The nanobody covered a surface of the DRBM domain-containing protein from Rhizoctonia solani where β-strands, carrying aromatic and polar side chains, lay beside a helix bearing methionines and arginines. All structures and outcomes described here were computed, not measured in an experiment.

Target sequence: MAFSANPNDFVMRLNNMLQAQGRLADLSWRETNTAVIGPAHGPEWTIAALINGQEYGWGTHRTKQGARHEAARMTLRNLEMIDMVDE

Starting nanobody: QVQLQESGGGLVQPGGSLRLSCAASGSISSRSSIGWYRQAPGKQREPVAISFSDGSAEYAEPVKGRFTISRDNAQNKVYLQMNSLKPEDTAVYYCWLLDRRVFSTSWGQGTQVTVSS

Predicted complex (target, then binder):
């Protein structure tokens, strides 16, 4: 079964890239709450993507999923897997 | 292996400014990403800013509009200009480098920034 991945689903793209290299098990995430930003919202998340314990990208967002999305985007950028400006 | 050394930390009053420097022992490749992290007492290390190889930058939300990262590849240095400092910015600031050619990272030993009356 084949399906088309959303090109802006950076977490899926990172997972797929590492899986194709046999390195998905090397990926881990560090999650941290940061200072609350904005009225009436919960804590802001900071998430870092680690490959073999080395940091490759990070993101900050109100939700964990958003922070992981941004961390994956930066990681792919640092691995030269996407352009600086996503099209 | 590139070694990194931070400098420019110190004690400053709220609202003040500091400029951190990070000196690299070898050439900073045009393919390297260089950034800053910080760690406050009792907290996990958190990102602050990154300068990508193309010269663009991204910032963690708590520092946007107040901090500016820049790099001088010819002198093997990266800088963090910190303005409008707050007590919450008190931390050890670490320089960080990712060399894309070998996919390895390097960390500096850190410089203390203290923002207090």
């Amino acid at each position: 079964m084949a399906f088309s991945a959303n090109p802006n689903d950076f977490v899926m793209r990172l997972n797929n890239m590492l899986q194709a290299q046999g390195r998905l098990a090397d990926l881990s995430w560090r999650e941290t709450n940061t200072a609350v930003i904005g009225p009436a919202h919960g804590p802001e998340w900071t998430i870092a993507a680690l490959i073999n314990g080395q940091e490759y990208g990070w993101g900050t967002h109100r939700t964990k999923q958003g922070a992981r999305h941004e961390a994956a985007r930066m990681t792919l950028r640092n691995l030269e897997m996407i352009d600086m400006v996503d099209e | 292996q590139v070694q990194l050394q931070e400098s420019g930390g110190g004690l400053v009053q709220p609202g003040g400014s500091l400029r951190l420097s990070c000196a690299a022992s070898g050439s900073i490749s045009s393919r390297s990403s260089i950034g800053w992290y910080r760690q406050a007492p009792g907290k996990q290390r958190e990102p602050v800013a990154i300068s990508f190889s193309d010269g663009s930058a991204e910032y963690a939300e708590p520092v946007k509009g107040r901090f500016t990262i820049s790099r001088d590849n010819a002198q093997n240095k990266v800088y963090l200009q910190m303005n409008s400092l707050k007590p919450e910015d008190t931390a050890v600031y670490y320089c960080w480098l990712l060399d894309r050619r070998v996919f390895s990272t390097s960390w500096g030993q850190g410089t203390q920034v203290t923002v207090s009356s």

Numbering is sequential along each chain and follows no antibody scheme. Initially, the binder's CDR2 met the target helix around Met74 and Arg77, CDR3 lay along target Gln54 and Tyr56, and the framework covered target Glu55 and Trp58. Each design was compared with the parent sequence from which it was made, the best up to that point.

## Design 1: Thr105Arg

The predicted binding call for Thr105Arg was a loss. In CDR3, Thr105 had made a backbone hydrogen bond to target Gln54. The variant could not be placed reliably, so crowding of the strand by the long arginine was only a possible explanation.

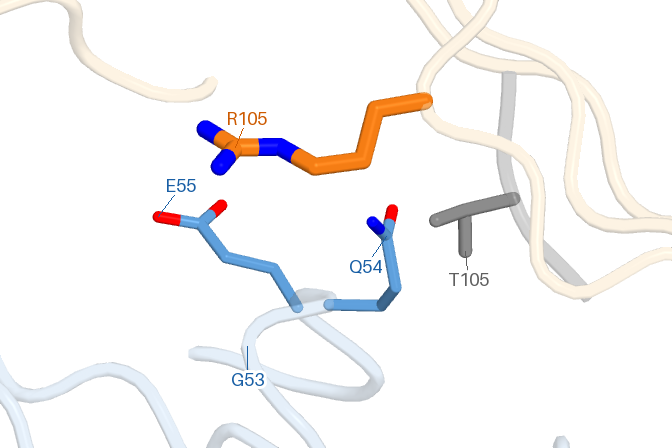
Thr105Arg near target Gly53, Gln54 and Glu55, with the old side chain gray, the new one orange and target residues blue. These views use one predicted model apiece and draw its polar contacts as dashes; a bond that most other predictions lack is treated as absent in the text.

## Design 2: Phe103Leu

The model estimated that Phe103Leu left binding about unchanged. This CDR3 position kept its backbone hydrogen bond to target Tyr56 but stopped packing against Tyr56 and Leu79. A new hydrogen bond from binder Trp96 to the target Glu55 backbone may have compensated. The parent sequence stood.

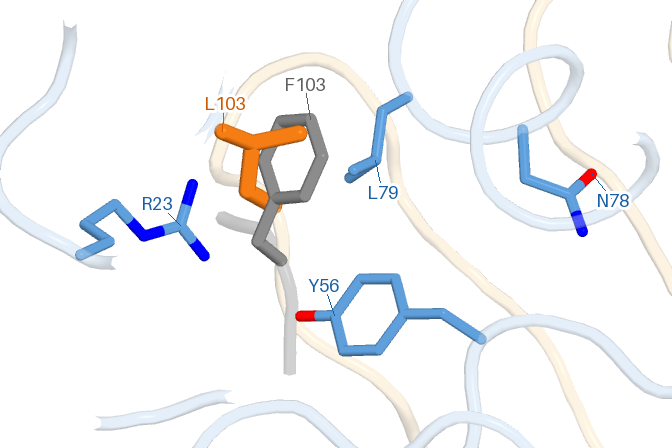
Phe103Leu near target Tyr56 and Leu79.

## Design 3: Ile50Tyr

Against the parent sequence, the computed outcome for Ile50Tyr was a loss. Ile50, in CDR2, had rested on target Trp58 and Met74. No dependable pose emerged with tyrosine, whose larger, hydroxyl-tipped ring may have fitted this hydrophobic patch poorly.

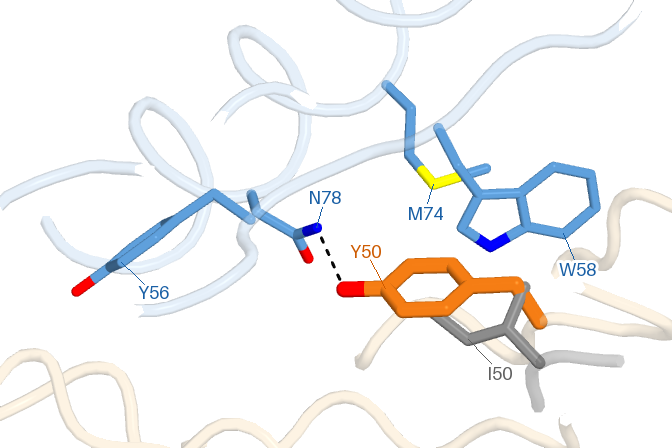
Ile50Tyr beside target Trp58 and Met74.

## Design 4: Asp54Lys and Arg100Glu

With Asp54Lys and Arg100Glu, the binder's modelled hold was looser. Asp54 in CDR2 had formed a salt bridge with target Arg77, while Arg100 in CDR3 had only grazed target Met84. The new arrangement was uncertain. Lysine could have repelled Arg77, but the effects of the two charge reversals could not be separated.

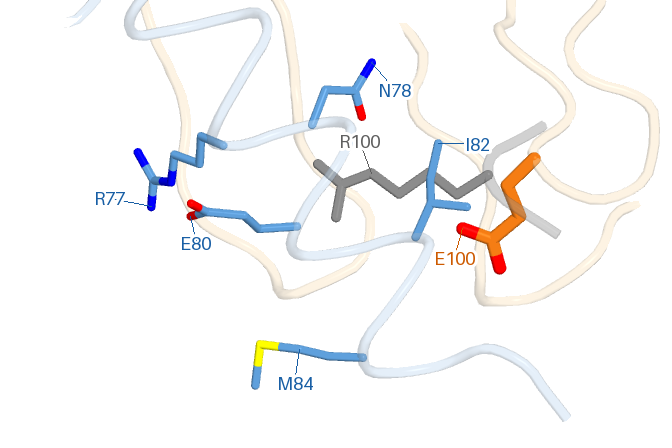
Arg100Glu near target Arg77, Glu80 and Met84.

## Design 5: Phe103Gln

The Phe103Gln variant was predicted to bind better than the parent sequence. Glutamine kept the backbone hydrogen bond to target Tyr56 and packed against target Ile82 instead of Tyr56 and Leu79. Binder Gln44 also gained contact with target Arg30. Since leucine had brought no gain, glutamine's reach or polarity probably mattered more than removal of the ring. The change was carried forward.

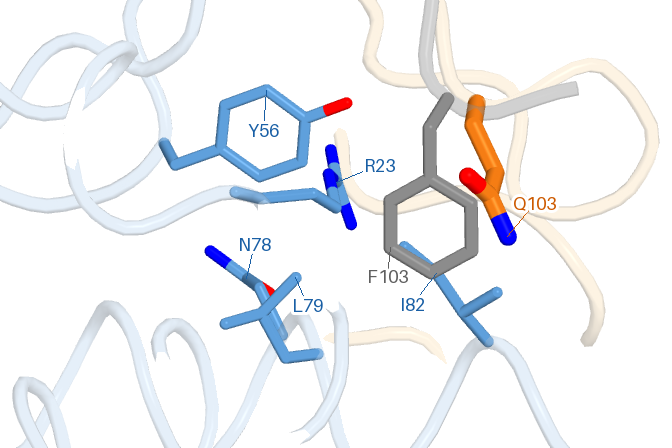
Phe103Gln among target Arg23, Tyr56, Leu79 and Ile82.

## Design 6: Ser53Thr and Ser56Ala

Relative to the parent sequence, Ser53Thr with Ser56Ala gave an equivalent predicted binder. In CDR2, threonine packed against target Met81, which serine had merely brushed, while alanine lacked the hydroxyl that had bonded to target Arg77. Binder Gln103 gained a hydrogen bond to target Arg23. These effects may have cancelled, and neither change was kept.

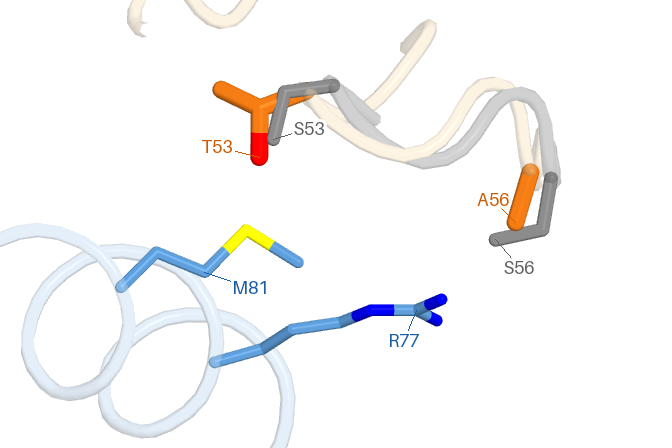
Ser53Thr and Ser56Ala with target Arg77 and Met81.

## Design 7: Phe52Asp

The computed binding call for Phe52Asp was a large loss. The CDR2 phenylalanine had lain against target Met74 and Arg77, and the variant had no trustworthy placement. Although aspartate can pair with arginine, a short, charged group probably could not replace the ring's broad nonpolar surface.

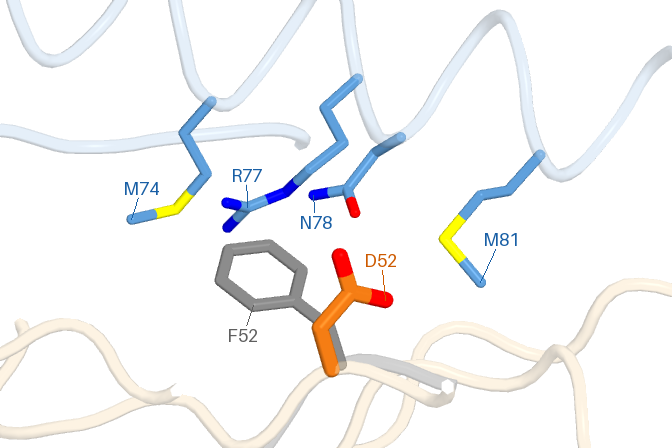
Phe52Asp facing target Met74 and Arg77.

## Design 8: Ser53Val and Ser104Gln

The model estimated no real shift in binding from Ser53Val with Ser104Gln. Valine, like threonine, packed against target Met81, and binder Gln103 again bonded to target Arg23. In CDR3, Ser104 had skimmed target Gln54 and Tyr56, whereas glutamine skimmed only Gln54. Extra contact with Met81 seemed to offer little, and the pair was dropped.

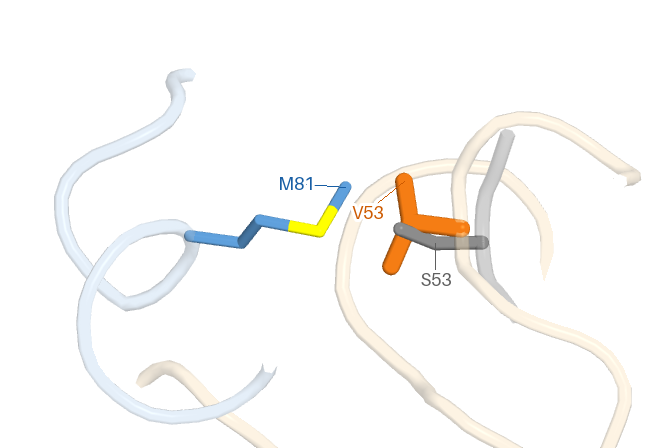
Ser53Val beside target Met81.

## Design 9: Trp96His

Compared with the parent sequence, Trp96His was a predicted wash. Either ring at this CDR3 position rested against target Glu55, suggesting that the smaller one sufficed. Binder Thr105 gained packing with target Gln54, while binder Gln44 lost its packing with target Arg30. Tryptophan stayed.

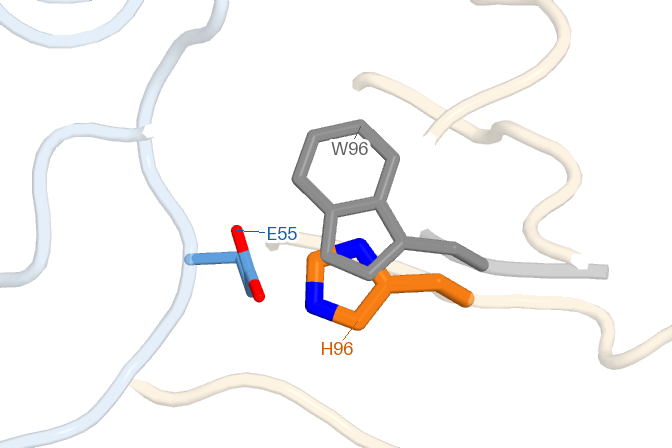
Trp96His beside target Glu55.

## Design 10: Arg100Val

Arg100Val left the modelled hold neither tighter nor looser. In this parent sequence, Arg100 lay against target Met81 and Ile82, and valine did the same, so the charge appeared dispensable at this stage. Binder Pro62 picked up contact with target Glu44, and binder Gln103 bonded to target Arg23. The change was not kept.

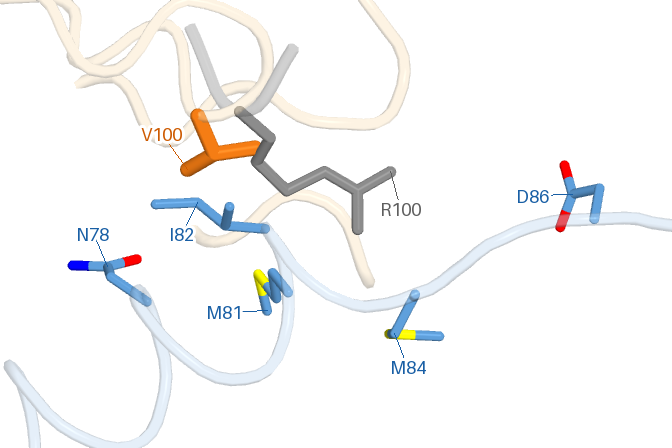
Arg100Val near target Met81 and Ile82.

## Design 11: Ser32Asn and Ser33Arg

The variant with Ser32Asn and Ser33Arg, both in CDR1, was a better predicted binder than the parent sequence. Position 32 made no lasting target contact before or after. Arg33 preserved serine's hydrogen bond to target Asn78, packed against that residue, and bonded to the backbone of target Arg77 despite their like charges.

Binder Arg100 now hydrogen-bonded to the backbones of target Asn78 and Glu80, and binder Gln103 to target Arg23. Binder Phe52, Arg100 and Gln103 lost packing with target Met74, Met81 and Ile82, respectively. The new polar network plausibly outweighed those losses, though neither change was tested alone. Both were carried forward.

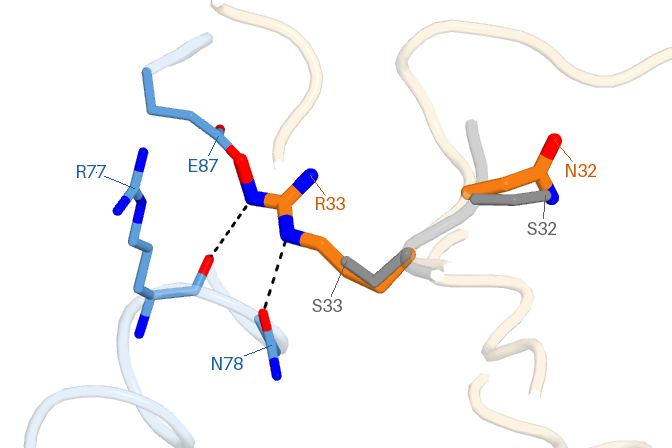
Ser32Asn and Ser33Arg with target Arg77, Asn78 and Glu87.

## Design 12: Arg31Ala and Ser53Arg

Arg31Ala with Ser53Arg made a far poorer predicted binder than the parent sequence. Arg31 in CDR1 had had no consistent target partner, and Ser53 had only brushed target Glu87. Those contacts did not explain the loss, and the variant's pose was unreliable. Arginine may have been too bulky where threonine and valine had fitted, but removing Arg31 could also have mattered.

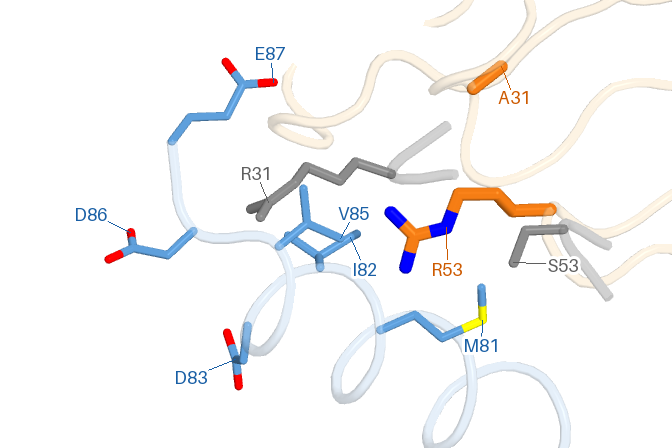
Arg31Ala and Ser53Arg with target Met81, Asp83 and Glu87.

## Design 13: Tyr59Trp

The predicted call for Tyr59Trp was essentially no change in binding. Both CDR2 rings made only glancing contact with target Trp58 and Thr60, suggesting a peripheral position. Binder Thr105 gained packing with target Tyr56, but the parent sequence stood.

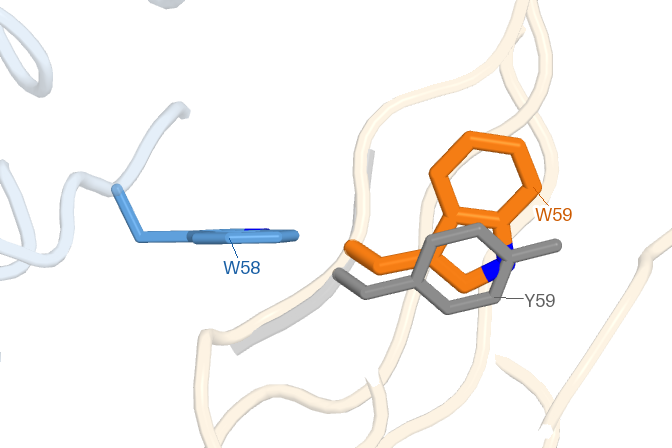
Tyr59Trp near target Trp58.

## Design 14: Glu58Gln

By the model's estimate, Glu58Gln bound about as well as the parent sequence. The neutral amide lost the salt bridge to target Arg77 but stayed against target Met74. This CDR2 charge may have been redundant because binder Asp54 could also pair with Arg77. Glutamate was retained.

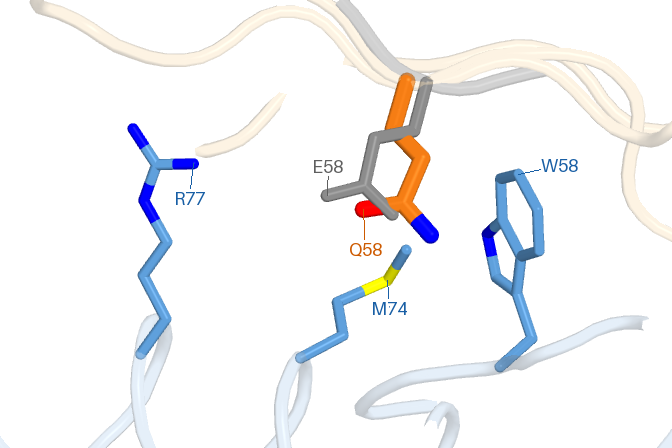
Glu58Gln beside target Met74 and Arg77.

## Design 15: Arg100His

Against the parent sequence, the computed outcome for Arg100His was a large loss. Arg100 had bonded to the backbones of target Asn78 and Glu80, and no convincing complex emerged with histidine, which was probably too short to bridge them. Valine had been tolerated here, but in an earlier parent sequence that lacked these bonds.

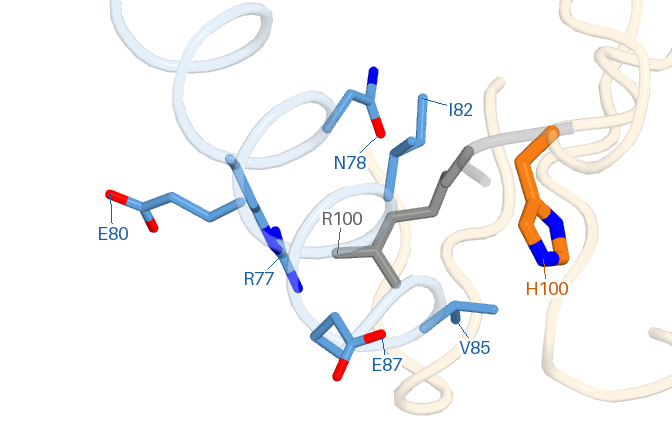
Arg100His near target Asn78 and Glu80.

## Design 16: Thr105Asn

Thr105Asn tightened the binder's predicted hold. By now, Thr105 had only faint contact with target Gln54 and Glu55. Asparagine packed against both, restored the backbone hydrogen bond to Gln54 and bonded to the Glu55 backbone. Binder Arg33 lost its bond to the target Arg77 backbone, and binder Gln103 its backbone bond to target Tyr56. A compact amide apparently suited this strand better than threonine or the long arginine, and it was kept.

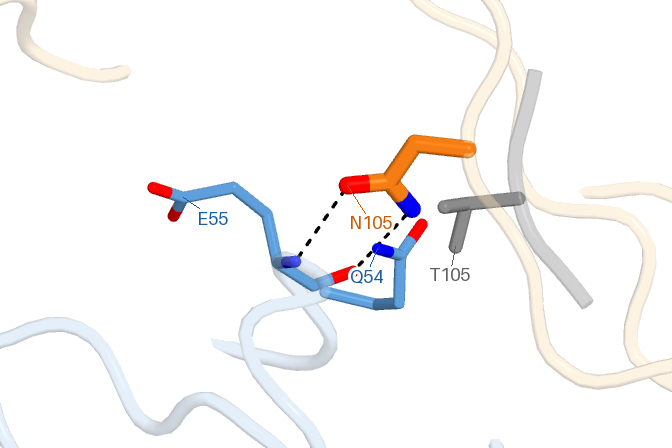
Thr105Asn beside target Gln54 and Glu55.

## What the predictions favored

The best design combined Ser32Asn, Ser33Arg, Phe103Gln and Thr105Asn. It was predicted to bind far better than the starting nanobody, with a confidently modelled interface.

Final sequence: QVQLQESGGGLVQPGGSLRLSCAASGSISSRNRIGWYRQAPGKQREPVAISFSDGSAEYAEPVKGRFTISRDNAQNKVYLQMNSLKPEDTAVYYCWLLDRRVQSNSWGQGTQVTVSS

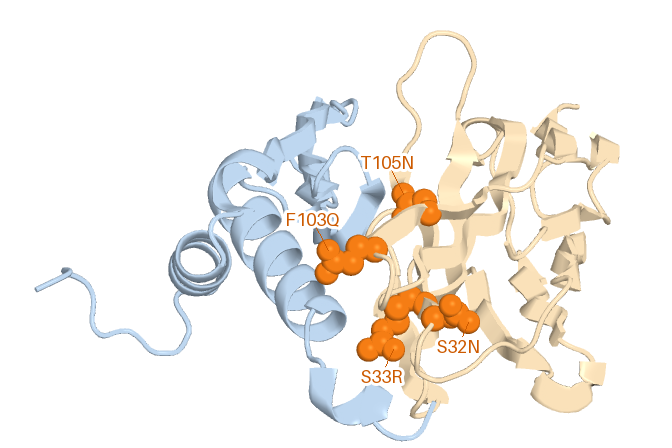
The final complex, with the target pale blue, the binder pale orange and side chains that differ from the start as orange spheres.

The predictions favored hydrophobic Ile50 and aromatic Phe52 on the binder, over the patch formed by target Trp58, Met74 and Arg77. Around these, binder Asp54, Ser56 and Glu58 gave Arg77 polar partners, although the Ser56 hydroxyl and the Glu58 charge each appeared expendable. Long hydrogen-bond donors, binder Arg33 and Arg100, suited the helix end around target Asn78 and Glu80, while binder Arg101 paired with target Glu87.

Along the strands, the predictions preferred neutral amides: binder Gln103 by target Tyr56 and the helical Arg23, and binder Asn105 by target Gln54 and Glu55. Framework Tyr37 and Pro47, never varied, covered target Glu55 and Trp58.

They disfavored tyrosine at binder position 50, aspartate at 52, arginine at 105, and histidine at 100 once arginine there had engaged the target backbone. They also disfavored the pairs Asp54Lys with Arg100Glu and Arg31Ala with Ser53Arg.